# Fitting a nanobody to a CaiF/GrlA family regulator

An arginine projects from a helix of the target, a CaiF/GrlA family transcriptional regulator from Enterobacteriaceae, and forms salt bridges with the starting nanobody. Target loops supply much of the surrounding site. All structures and binding outcomes here are computed rather than measured.

Target sequence: MARKLKINPVIPECVADLKGYPLYIIVAYWGLRNNKTLTTTDVSRNFLITQQQSYDVLTYIYQEAQKQITATKRTLFNEHKRRISAFRILDIDKGILRTPKKRLHMPATTIYQLSQ

Starting nanobody: QVQLVESGGGPVEAGGSLRLSCAASGRTSSIEFMAWFRQAPGKEREFLSVLLWENGRSSIADSVKGRFTMSRDPAKITVYLQMNGLKPEDTAVYYCAASSKLPYYDDDLEKYFDDWGQGTQVTVSS

Numbering runs sequentially along each chain, without an antibody scheme. Every change is made in the binder, and each candidate is compared with the working design, the best so far.

## 1. Position 109

In CDR3, L109 rests against target K6 and I7. Can L to I at position 109 be regarded as beneficial?

No, it is predicted to be detrimental, and no reliable pose emerges. Isoleucine branches nearer the backbone, which may fit this loop less well.

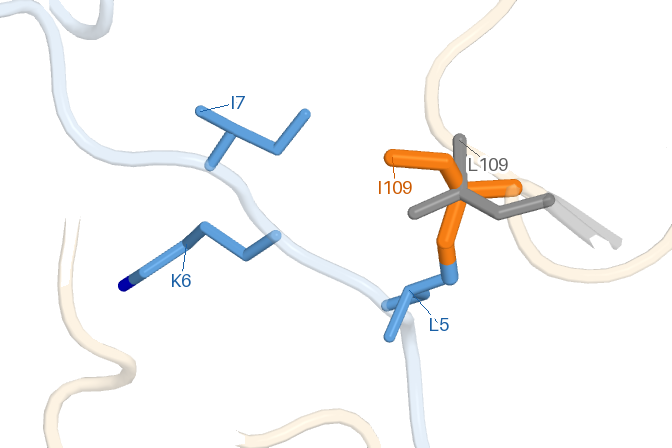
L to I at position 109 is shown beside target L5, K6 and I7, with the old side chain gray, the new orange and the target blue. Only one of the repeated predictions is pictured each time, with dashes for its possible hydrogen bonds; some don't hold up in repeat predictions, and the text doesn't count them.

## 2. Position 57

In CDR2, R57 grazes target V10, I11, P12, N46 and L48. Should we expect R to G at position 57 to leave binding intact?

Yes, predicted binding holds, and the working design stays. The pose shifts, and gains, including a backbone hydrogen bond between binder N55 and target E13, may offset lost packing on target K6, I7 and R45.

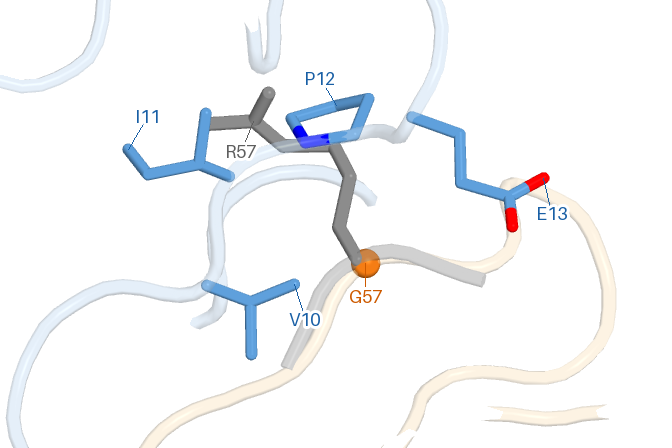
R to G at position 57 appears near target V10 through E13, with the old binder overlaid on the new pose.

## 3. Position 58

S58 in CDR2 brushes target V10 and L48. Does the nanobody bind better with S to L at position 58?

No, predicted binding is worse. The pose is uncertain, and serine's faint contacts do not explain the loss.

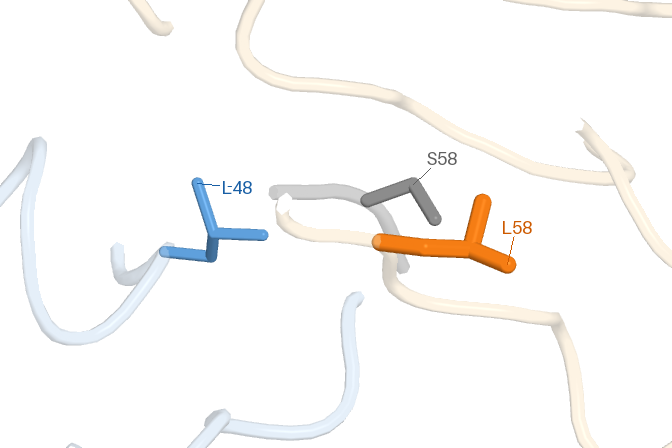
S to L at position 58 is shown beside target L48.

## 4. Position 106

D106 in CDR3 lies against target L5. Does D to G at position 106 improve, impair or maintain binding?

It likely impairs binding, by a prediction that yields no dependable pose. Glycine removes the side chain and may loosen the loop.

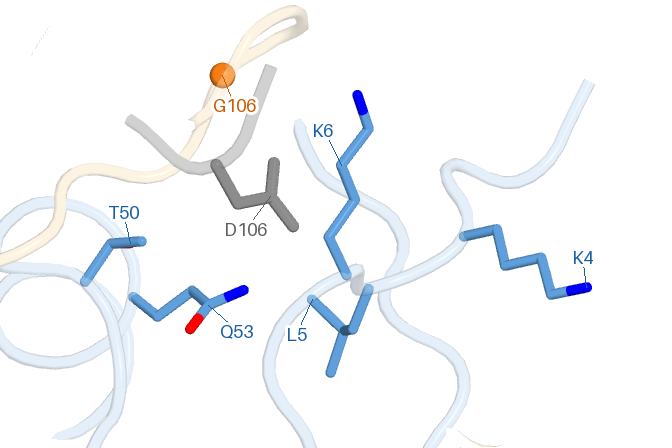
D to G at position 106 is overlaid on the earlier pose near target L5, K6 and Q53.

## 5. Positions 52 and 102

L52 in CDR2 contacts target R45 and L48, while L102 in CDR3 contacts target T41, R45 and Q51. Are L to N at position 52 and L to R at position 102 beneficial together?

No, they are predicted to be strongly detrimental, leaving the pose unresolved. The new arginine might repel target R45, but neither change is isolated.

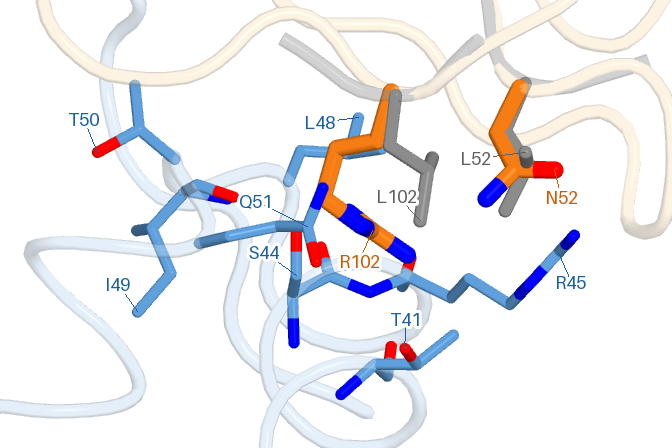
L to N at position 52 and L to R at position 102 are overlaid on the earlier pose near target R45, L48 and Q51.

## 6. Positions 102 and 105

L102 meets target T41, R45 and Q51, and nearby Y105 meets target Q52. Should we expect L to M at position 102 and Y to D at position 105 to alter binding?

Yes, predicted binding improves, and both enter the working design. M102 settles against target L48 and I49, its backbone hydrogen bonding to target Q51. D105 still meets target Q52, and binder D106 gains a backbone hydrogen bond to target K6. Flexible methionine may suit the hydrophobic patch, though either change could be responsible.

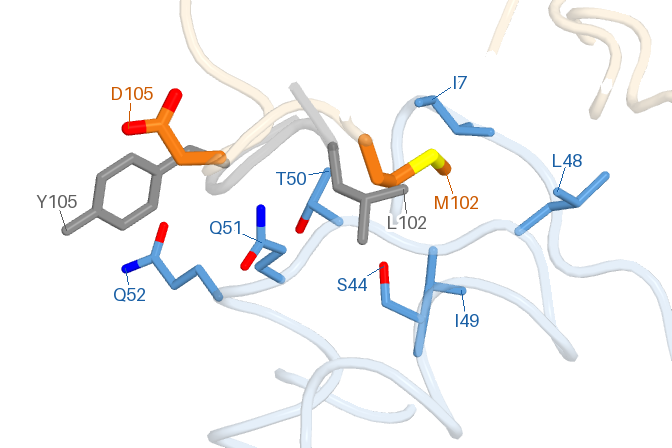
L to M at position 102 and Y to D at position 105 appear with target L48, I49, Q51 and Q52.

## 7. Position 103

P103 in CDR3 shares a backbone hydrogen bond with target Q51. Is binding better with P to Y at position 103?

No, it is predicted to be far worse, with no trustworthy pose. Proline's rigid ring probably shapes the backbone for that bond.

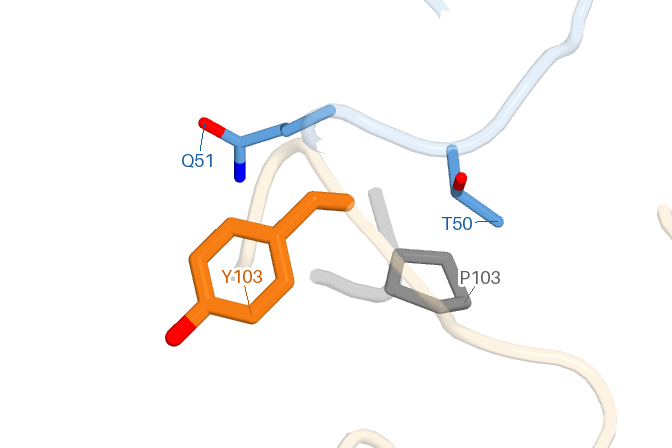
P to Y at position 103 is overlaid on the earlier pose beside target T50 and Q51.

## 8. Positions 105 and 106

D105 touches target Q52. D106 forms a salt bridge with target R3 and hydrogen bonds with target K6 and Q53. Do D to S at position 105 and D to M at position 106 improve, impair or maintain binding?

They are expected to impair it. S105 only skims target T50 and Q52, M106 lies against target L5, K6, I7 and T50, and binder L109 loses target I7. The new packing may not repay the lost polar bonds.

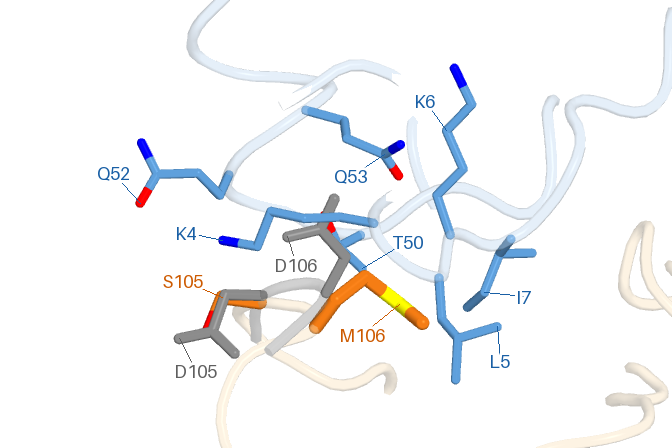
D to S at position 105 and D to M at position 106 appear with target L5, K6, I7, T50 and Q52.

## 9. Position 54

E54 in CDR2 forms a salt bridge with target R45. Can E to Y at position 54 be considered beneficial?

No, it is computed to be detrimental. Y54 merely grazes target N46, so losing the charge pairing is the likely cost.

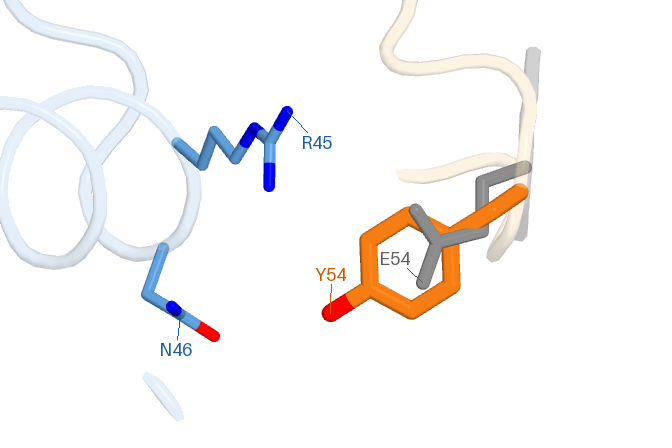
E to Y at position 54 is shown with target R45 and N46.

## 10. Position 109

L109 now rests on target I7. Should we expect L to R at position 109 to leave binding intact?

No, predicted binding becomes far worse, and placement is uncertain. A positive charge probably sits poorly beside the target's hydrophobic I7 and positive K6. Given the isoleucine result, shape seems to matter too.

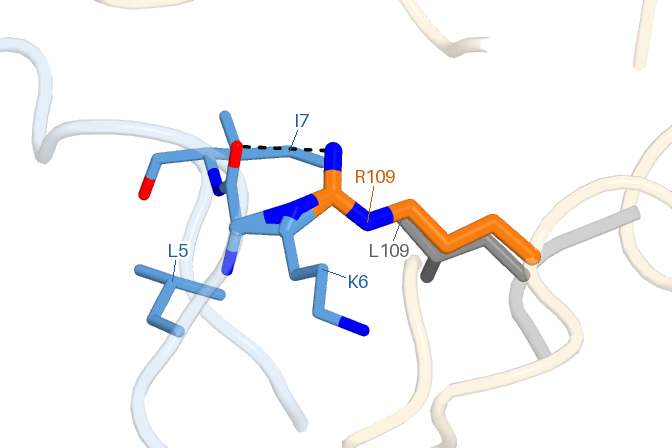
L to R at position 109 appears beside target L5, K6 and I7.

## 11. Position 101

K101 in CDR3 hardly reaches target Q51. Does the nanobody bind better with K to E at position 101?

Yes, predicted binding is better, and E101 joins the working design. Its contact with target Q51 remains too faint to explain the gain. Negative charge may complement this lysine- and arginine-rich target.

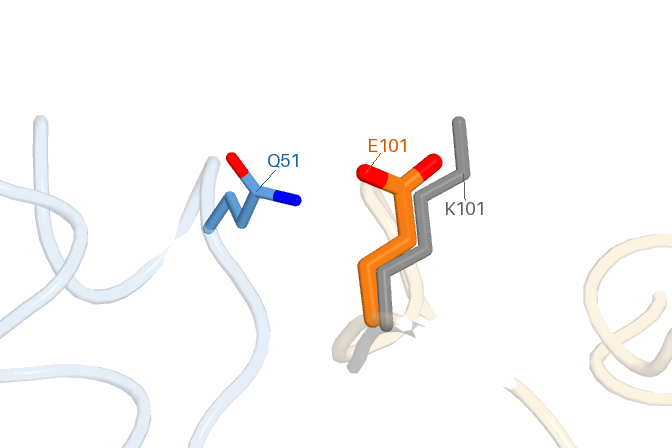
K to E at position 101 is shown beside target Q51.

## 12. Positions 52 and 108

L52 leans on target R45, and D108 in CDR3 brushes target K6. Do L to N at position 52 and D to Q at position 108 improve, impair or maintain binding?

They are expected to improve it, and both carry forward. N52 hydrogen bonds to the backbone of target R45, while Q108 only brushes target K6. Binder F33 gains packing on target L48, and binder Y104 loses packing on target Q52. The new bond may help, though neither change is isolated. Candidate 5 also contains N52, which suggests its loss comes from R102 or the combination.

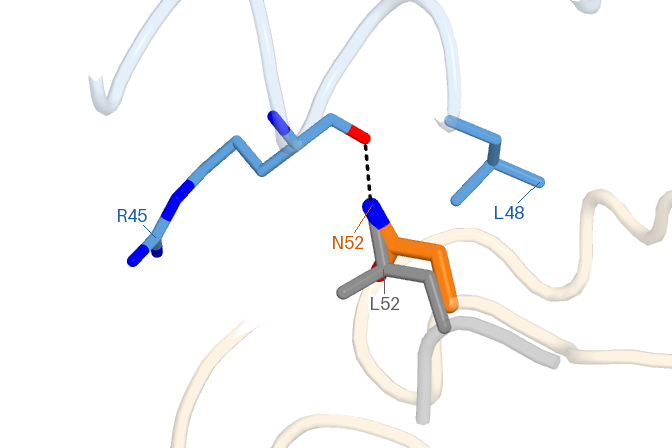
L to N at position 52 appears with target R45 and L48.

## 13. Position 58

S58 still skims target V10 and L48. Can S to Y at position 58 be regarded as beneficial?

No, it is predicted to be inconsequential and is not kept. Y58 skims the same residues, while binder Y104 trades packing on target Q51 for packing and a hydrogen bond with target Q52. Size alone therefore seems unable to explain leucine's earlier loss.

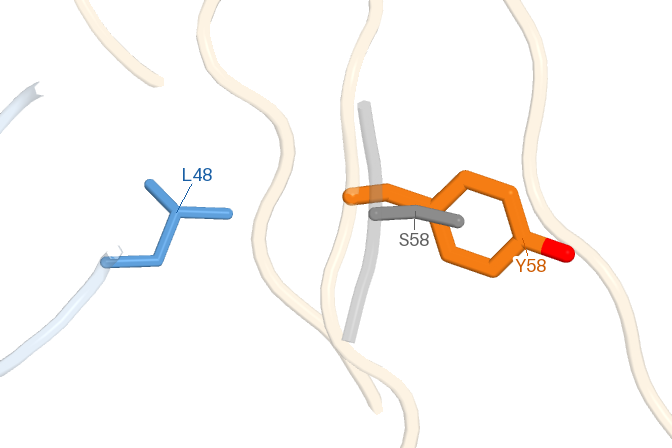
S to Y at position 58 is shown beside target L48.

## 14. Positions 52 and 58

N52 bonds to the backbone of target R45, and S58 grazes target V10 and L48. Should we expect N to E at position 52 and S to D at position 58 to alter binding?

Yes, predicted binding is far worse, with no credible pose. Glutamate lacks asparagine's side-chain hydrogen bond donor, and aspartate brings charge near hydrophobic residues. Either could hurt.

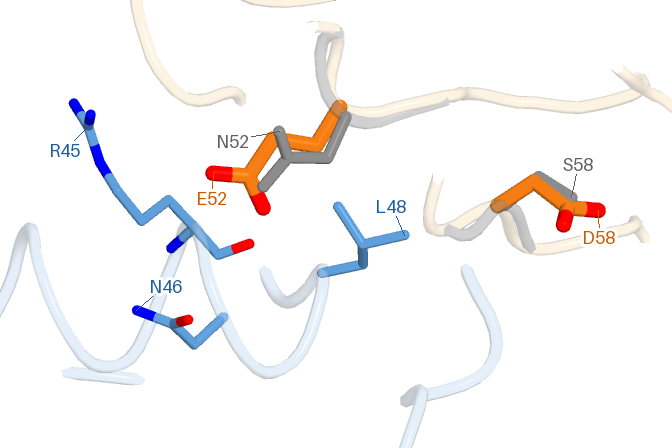
N to E at position 52 and S to D at position 58 are overlaid on the earlier pose near target R45, N46 and L48.

## 15. Positions 57 and 105

R57 now rests on target V10 and hydrogen bonds to the backbone of target I11. D105 hardly reaches target T50. Is binding better with R to N at position 57 and D to N at position 105?

No, it is predicted to be about the same, so neither is kept. N57 retains the packing without the bond, and N105 grazes target T50 and Q52. Neither charge appears essential.

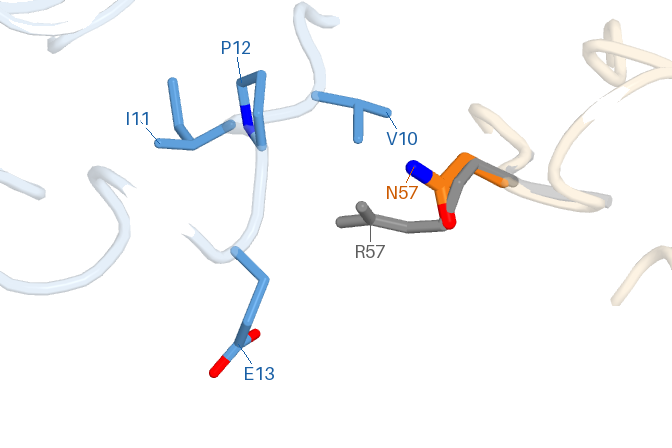
R to N at position 57 appears near target V10 through E13.

## 16. Position 59

S59 in CDR2 hydrogen bonds to the backbone of target N8. Does S to H at position 59 improve, impair or maintain binding?

It is expected to impair binding severely, and the pose is unresolved. Histidine's ring may be too bulky for such a close approach.

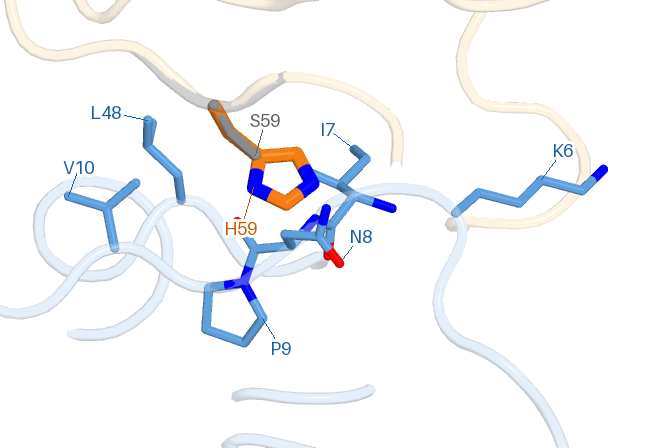
S to H at position 59 is overlaid on the earlier pose near target I7, N8 and V10.

## 17. Positions 58 and 104

S58 brushes target V10 and L48. Y104 in CDR3 lies against target Q51 and shares a backbone hydrogen bond with target Q52. Are S to V at position 58 and Y to P at position 104 beneficial together?

No, they are predicted to be strongly detrimental, with no reliable placement. Proline lacks a backbone NH and may break the pairing, though valine could also contribute.

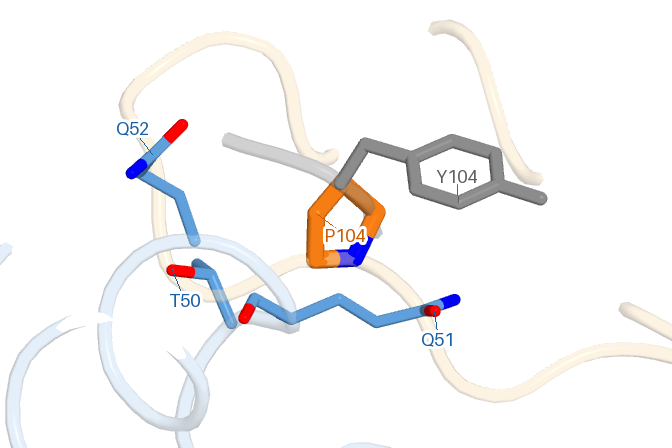
Y to P at position 104 is overlaid on the earlier pose beside target T50, Q51 and Q52.

## What the target wants

Candidate 12 is the best overall, with a confidently modelled interface and far better predicted binding than the start. It carries N52, E101, M102, D105 and Q108.

Final nanobody: QVQLVESGGGPVEAGGSLRLSCAASGRTSSIEFMAWFRQAPGKEREFLSVLNWENGRSSIADSVKGRFTMSRDPAKITVYLQMNGLKPEDTAVYYCAASSEMPYDDDQLEKYFDDWGQGTQVTVSS

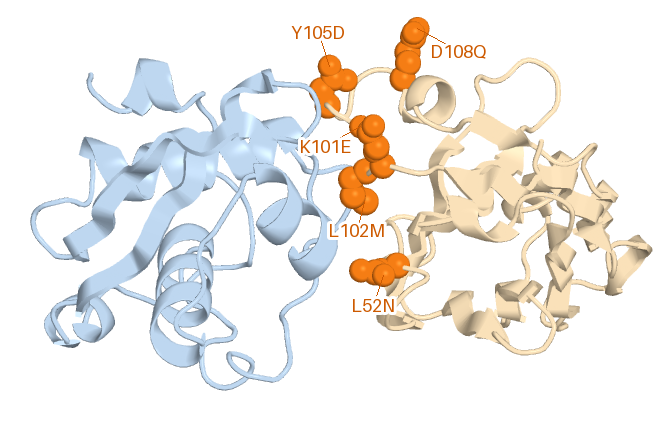
The final complex shows the target in pale blue, the binder in pale orange and the changed side chains as orange spheres.

The predictions favor a CDR3 whose backbone pairs with target Q51 and Q52 through P103 and Y104. Alongside, they favor an acidic residue at 101 and, on evidence from paired changes, a flexible hydrophobic one at 102 facing target L48 and I49.

Around target R45, they favor acidic side chains, as in binder E32 and E54, and accommodate a neutral hydrogen bond donor at 52. Along the target loop from K6 to N8, they favor leucine at 109, aspartate at 106 and a small polar serine at 59, supported by framework F47, I60 and D62.

Binder positions 57 and 105 appear tolerant, while no tested replacement at 58 helps. The predictions argue against bulk at 59, positive charge at 109 and probably 102, and changes that disturb the CDR3 backbone.